# A nanobody against a YraN family protein

The target was a YraN family protein from Membranihabitans.

Target sequence: MVKLSTYELGQKGERIAAAYLRTKGYTIIALNWRQSTLEVDIIAQDQNILVFIEVKYRSDERYGRPAEFITERQMQNLAIAAGHYLEEHKFDGPCRFDVIGIVAKAPPHYSIRHYVDAFFPGW

Starting nanobody, numbered sequentially along the chain: QVQLVESGGGLVQAGGSLRLSCAASGSISSILEMGWYRQAPGKQREVVATSNSYGTTEYADSVKGRFTISRDNDKNTVDLQMNNLKPEDTADYYCRALVFRRDNRLLRYWGQGTQVTVSS

In silico complex, binder last:
């Protein structure tokens, strides 16, 4: 059986997270948004709130739950990327930072946890 | 409230150097990123260089190797050393600070700008 690369697992996780968000009424604005070295896994809209989402995918729960591994640096990087996105698109409204953790189970099942308003950047 | 004041602009010959400085004051404890942007007449404002509180820097491809951003967290300043200037570097240069408030607002503070003119 061919193992998926870290990149392929990340893309699979982002597709799973996007599908989940659509079932919750979110509008997906962008997947894998990039500008220079800045990246956002998912940009979505929850009514009037622009949501910047980090997706953590793990093939096994032995590495802990995905949200438990987001670092302060990752949180700051996401907030910085959001700031550049807002400047490019001239948004001035509210925004939010979420984490979606996905752990693979016996195929085709997944454990999905959505951490709404998961962190406040800047400490 | 964050206030940004730029200085150091002026007229310089191609191949010359300038150093821009931006001083931040006010409620500065939550600045995530400071940076320099520029806008040439009739063009969109573009990022030139940025520096975050962890010391990570980013540069536009057009200035890599010629410009250096440096940040002094004790003085709350960000400087842009511009070397080997070219006429296409002529623009208004703006300092920006990025702040995330506790009410879930990303705020962007801009200076008033300083003009750089590079003559051939």
């Amino acid at each position: 059986m061919v193992k998926l690369s870290t990149y392929e697992l990340g893309q699979k996780g982002e597709r799973i997270a996007a599908a989940y968000l659509r079932t919750k009424g979110y509008t997906i604005i962008a997947l894998n948004w990039r500008q220079s070295t800045l990246e956002v896994d998912i940009i979505a809209q929850d009514q009037n709130i622009l949501v910047f989402i980090e997706v953590k995918y793990r093939s096994d729960e032995r590495y802990g739950r995905p949200a438990e591994f987001i670092t302060e640096r990752q949180m700051q990087n996401l907030a910085i990327a959001a700031g550049h996105y807002l400047e490019e698109h001239k948004f001035d409204g509210p925004c939010r930072f979420d984490v979606i953790g996905i752990v693979a189970k016996a195929p085709p099942h997944y454990s999905i946890r959505h951490y709404v308003d998961a962190f406040f950047p800047g400490w | 409230q964050v206030q940004l004041v730029e200085s150091g602009g002026g007229l310089v010959q191609a191949g010359g150097s300038l150093r821009l400085s931006c001083a931040a004051s006010g409620s500065i404890s939550s600045i995530l990123e400071m940076g320099w942007y520029r806008q040439a007449p009739g063009k969109q404002r573009e990022v030139v260089a940025t520096s975050n509180s962890y010391g990570t820097t980013e540069y536009a491809d057009s200035v890599k190797g010629r410009f250096t951003i440096s940040r002094d967290n004790d003085k709350n300043t960000v400087d842009l050393q511009m070397n080997n200037l070219k006429p296409e570097d002529t623009a208004d240069y703006y300092c920006r600070a990025l702040v995330f408030r506790r009410d879930n607002r990303l705020l962007r503070y801009w200076g008033q700008g300083t003009q750089v003119t590079v003559s051939s």

Every structure and binding effect described here was predicted by computation, and none was measured.

## CDR3 and CDR1 at the target's tail and helix

We began in the binder's CDR3 with R to P at position 102, which was predicted to be unfavorable for binding. The arginine had rested against F120 in the target's C-terminal tail, and with proline there was no reliable binding pose. Proline is short and constrains the backbone, so either lost reach or an altered loop could have been responsible.

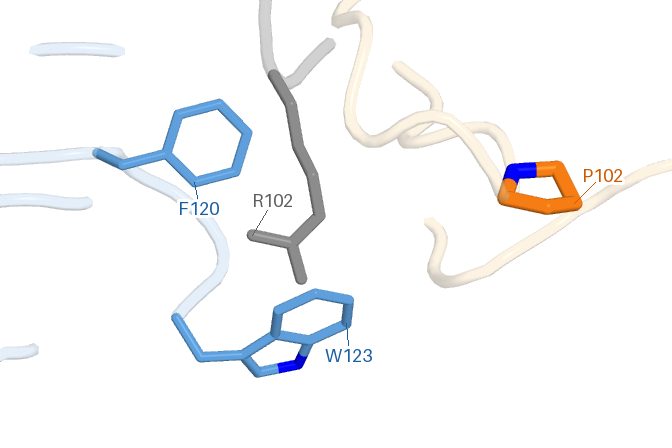
R to P at position 102, laid onto the earlier pose near target F120 and W123, with the old side chain in gray, the new one in orange and target residues in blue. Each close-up shows one of several predicted models, with close polar atoms joined by dashes; the text counts only contacts that most of the models share.

The next variant combined S to T at position 29 with E to L at position 33, both in CDR1. With this pair, the target was expected to be held more weakly. Binder S29 had only grazed target W123, whereas binder E33 had leaned on target I80 and hydrogen-bonded to H84. Leucine cannot make that bond, which makes it the likelier suspect, but the mutations came together and left no dependable pose to inspect.

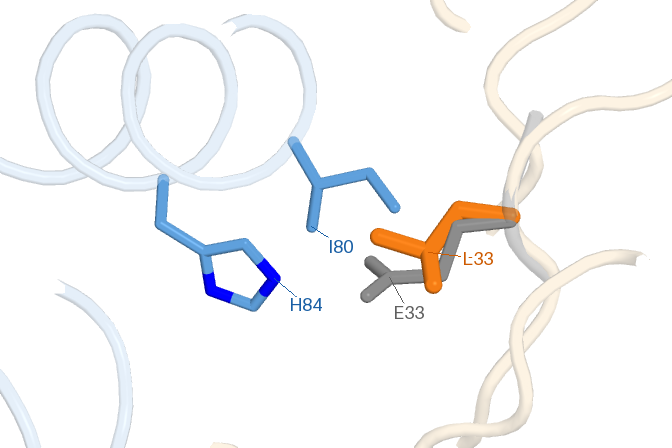
E to L at position 33, laid onto the earlier pose beside target I80 and H84.

Back in CDR3, L to I at position 106 came up as probably making no difference to predicted affinity. Isoleucine kept the leucine's contacts with target A82, L86 and C95 and added G83, while binder R102 lost touch with target F120. This largely nonpolar patch seemed to accept either shape. The starting design remained the running best.

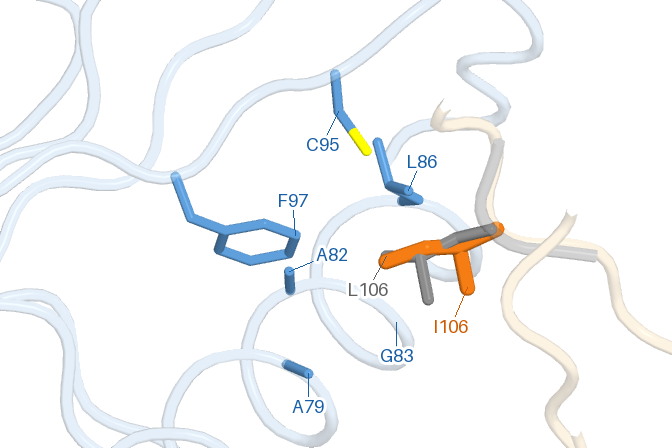
L to I at position 106, among target A79, A82, G83, L86, C95 and F97.

## Along the target's helix

Then came S to R at position 30, in CDR1, with N to D at position 52, in CDR2. Where both were made, the predicted affinity climbed. The serine had only brushed target W123, but arginine reached E72 and formed a salt bridge. At position 52, asparagine had packed against target I80, while aspartate made just light contact with Q76, N77 and I80. Binder F100 also traded target P121 for W123.

The salt bridge is a tempting explanation, but this variant could not divide the credit. Both mutations were carried forward as the running best.

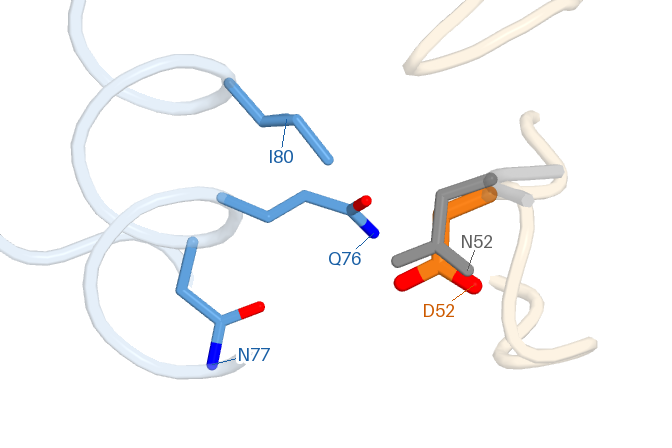
N to D at position 52, near target Q76, N77 and I80.

Changing E to T at position 33 destabilized the modelled complex. The glutamate had packed against target I80 and H84 and hydrogen-bonded to the histidine; threonine kept no lasting contact, probably because it was too short. The binder shifted, gaining CDR3 packing through L98 and F100 but losing contacts from its L32, T56 and E58 to target Q76, R73 and T37, respectively.

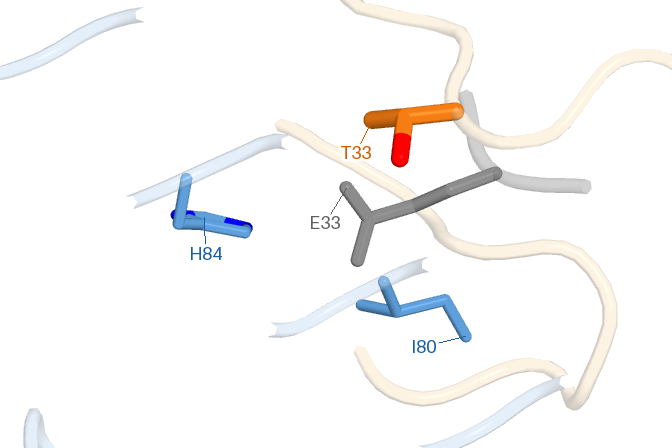
E to T at position 33, with target I80 and H84.

Next door, after L to P at position 32, predicted affinity fell sharply relative to the running best. The leucine had sat against target Q76, I80 and W123, linking the helix to the tail. No convincing pose survived, perhaps because proline both shortened that nonpolar link and restricted CDR1.

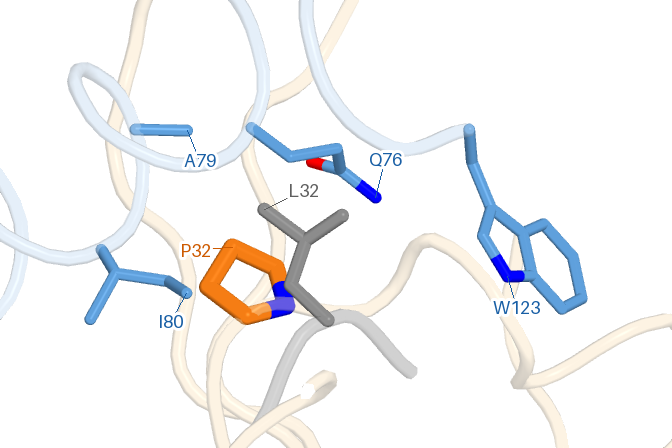
L to P at position 32, with target Q76, A79, I80 and W123.

Reverting D to N at position 52 was predicted to be strongly unfavorable, and the model could not place the binder with confidence. So aspartate appeared to matter, at least with binder R30 present. Its light contacts with target Q76, N77 and I80 did not explain why.

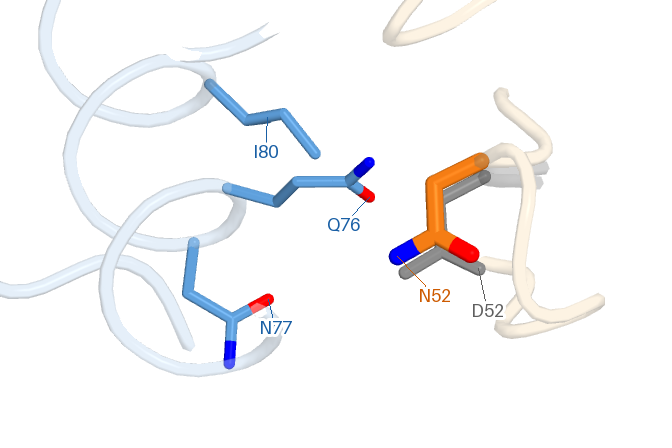
D to N at position 52, beside target Q76, N77 and I80.

## CDR1, CDR3 and the target's acidic residues

Another variant paired L to E at position 32 with R to D at position 108. The prediction was that it would hold the target far more weakly. Binder L32 had packed between helix and tail. Binder R108, in CDR3, had formed salt bridges with target E87 and D92, hydrogen-bonded to the backbone of L86 and F91, and lain against L86.

One mutation put a charge in a largely nonpolar spot, and the other pointed an acid toward acids. Either could have accounted for the lack of a trustworthy pose.

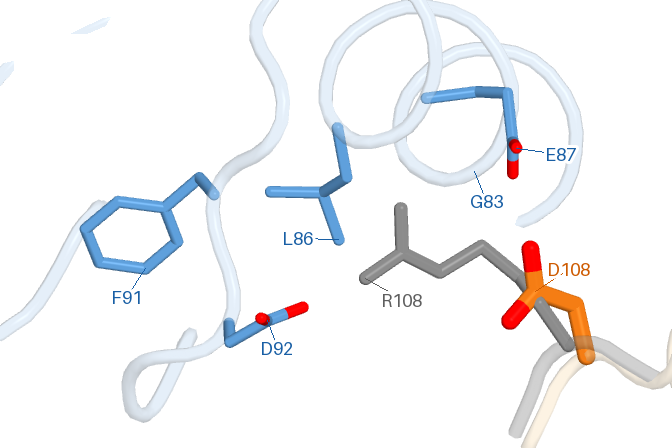
R to D at position 108, laid onto the earlier pose near target G83, L86, E87, F91 and D92.

L to F at position 32, together with R to A at position 102, raised a flag for a large predicted loss of affinity. In the running best both original residues touched target W123, and the arginine also hydrogen-bonded to its backbone. Phenylalanine may have crowded the leucine's site, and alanine gave up the arginine's reach. With no settled pose, neither could be singled out.

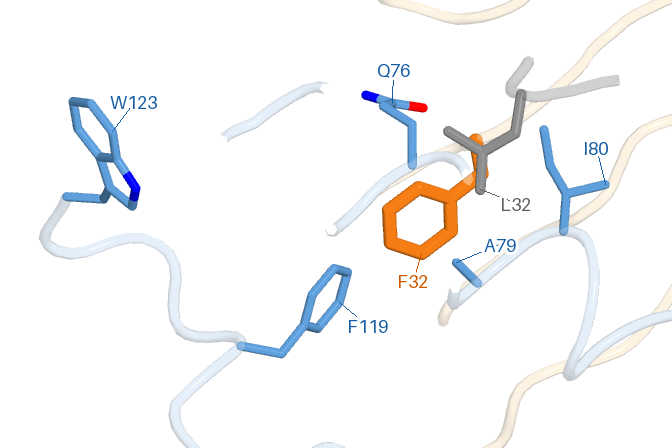
L to F at position 32, with target Q76, A79, I80, F119 and W123.

When we went from R to Y at position 30, the computed affinity slipped. Tyrosine packed against target Q76 and hydrogen-bonded to it, but the salt bridge to E72 was gone, and binder L32 came away from target I80. The new contacts apparently did not repay those losses.

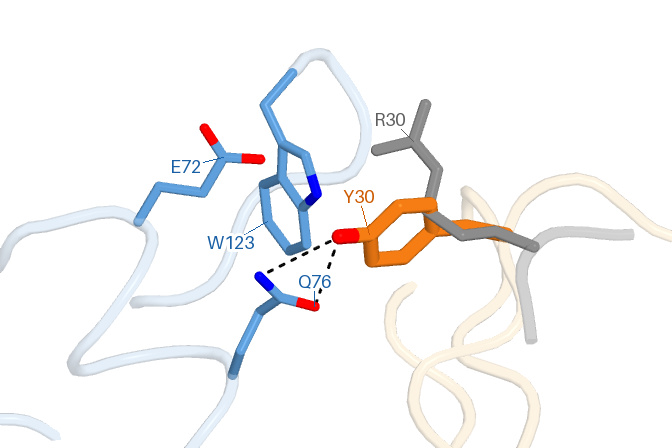
R to Y at position 30, near target E72, Q76 and W123.

## CDR2 beside target Q76 and R73

The outcome of S to Y at position 53 was a much less stable predicted complex. The binder's serine had hydrogen-bonded to target Q76, and the variant gave no credible pose. Tyrosine also has a hydroxyl, but carries it at the end of a large ring that probably did not fit here.

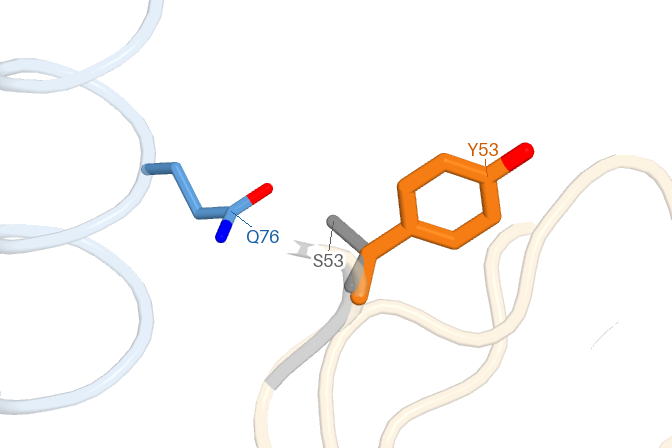
S to Y at position 53, laid onto the earlier pose beside target Q76.

With T to D at position 56, the expected affinity rose above that of the running best. Threonine had hydrogen-bonded to target R73, and aspartate turned that contact into a salt bridge. A side chain of similar size now offered a complementary charge, which plausibly explains the gain. This variant became the running best.

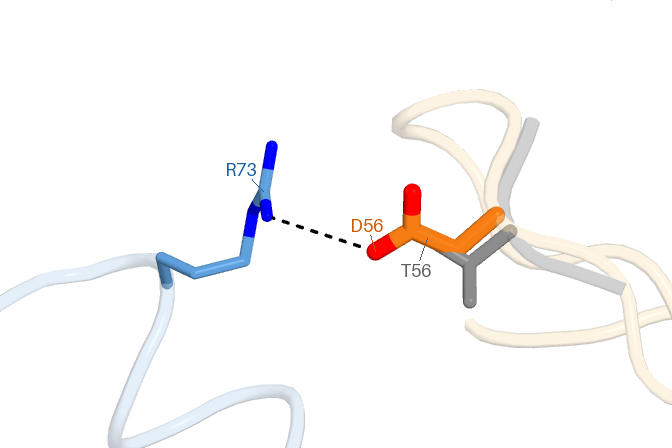
T to D at position 56, with target R73.

## The target's strand, tail and helix

In CDR3, N to R at position 104 was predicted to be highly favorable for binding. Asparagine had hydrogen-bonded to target D117. Arginine formed a salt bridge with it, packed against P94 and F120, and paired backbone to backbone with C95 in the target's strand. Its long nonpolar stem and charged tip seemed well matched to a site with rings beside an acid.

Other contacts rearranged. Binder L32 and F100 picked up target P121, and F100 gained a backbone hydrogen bond with W123. Binder L32 let go of target I80 and W123, and binder R30 lost its bridge to E72, so that bridge was evidently dispensable here. This variant took over as the running best.

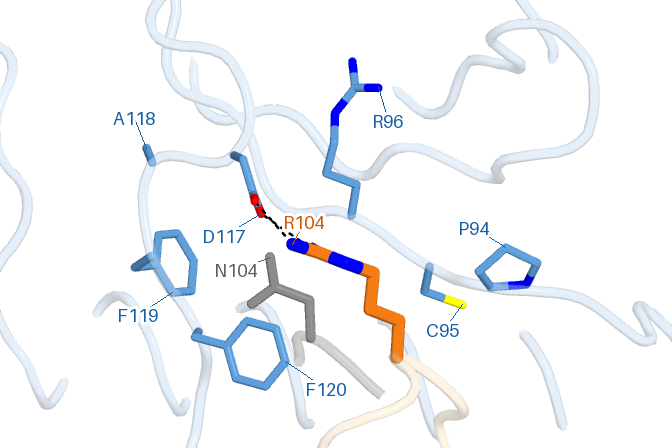
N to R at position 104, among target P94, C95, R96, D117, A118, F119 and F120.

With R to G at position 102, the target was expected to be held much more loosely. Arginine had packed against target W123, while glycine scarcely reached F120. Binder L32, F100 and R104 each lost a contact they had just acquired, and new ones from binder D52 and R108 did not appear to compensate. As with proline earlier, a long side chain had been removed, suggesting that the arginine helped seat CDR3 against the tail.

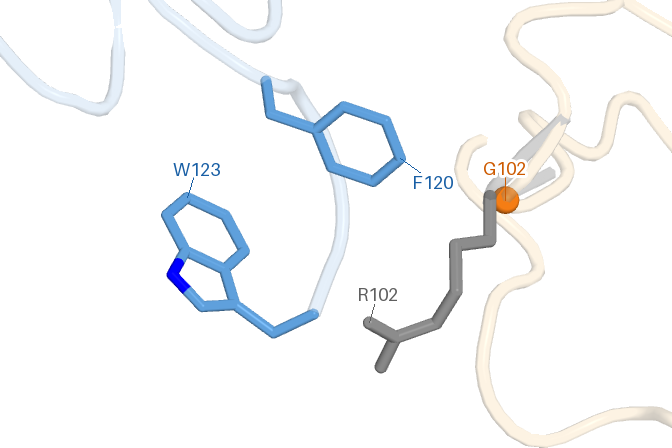
R to G at position 102, near target F120 and W123.

E to V at position 33 signalled a steep drop in predicted affinity. Valine only skimmed target H84, giving up the glutamate's hydrogen bond and its packing on I80. Binder L32 moved from target P121 toward A79 and I80, and binder D52 also met I80, while binder S53 and E58 lost target Q76 and T37. Leucine, threonine and valine all lacked a polar group with glutamate's reach, which may be the common thread.

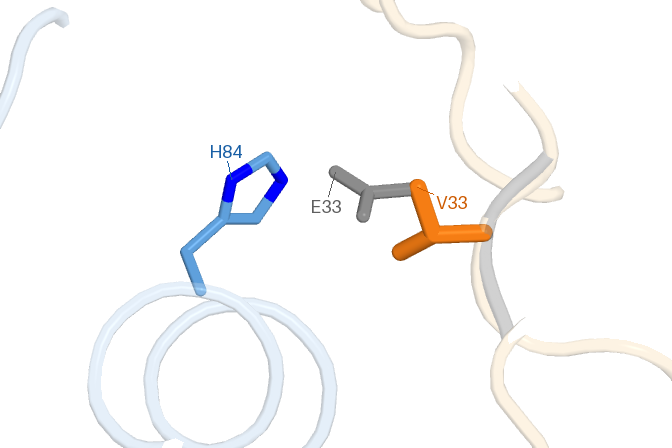
E to V at position 33 beside target H84, with the old binder laid onto the new pose.

## What this target wants

The best design overall carried S to R at position 30, N to D at 52, T to D at 56 and N to R at 104. It was predicted to bind far better than the start, with a confidently modelled interface.

Final sequence: QVQLVESGGGLVQAGGSLRLSCAASGSISRILEMGWYRQAPGKQREVVATSDSYGDTEYADSVKGRFTISRDNDKNTVDLQMNNLKPEDTADYYCRALVFRRDRRLLRYWGQGTQVTVSS

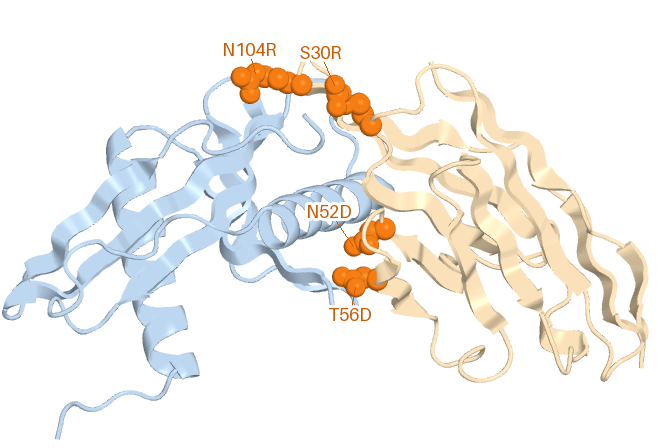
The whole final complex, with the target in pale blue, the binder in pale orange and the side chains that differ from the start as orange spheres.

Along the target's helix, the predictions favored binder E33 reaching H84, a small polar S53 against Q76, and an acidic D56 facing R73. They also favored D52 and R30, although the aspartate's role was unexplained and the arginine ended up against target G122 and W123. Leucine at binder position 32 linked helix and tail, and no variant replacing it fared well.

In CDR3, the predictions favored long, basic side chains: R104 for target D117 and the nearby rings, and R102 for W123. Binder R96, R105 and R108 met target E87 or D92, while L98, F100 and L106 supplied nonpolar packing. Of these supporting positions only 106 was tested alone, and it tolerated isoleucine.

The predictions argued against shortening binder positions 33 or 102, putting proline at 32, placing tyrosine at 30 or 53, and returning 52 to asparagine. Above all, they favored keeping the nonpolar contacts while turning hydrogen bonds with charged target residues into salt bridges.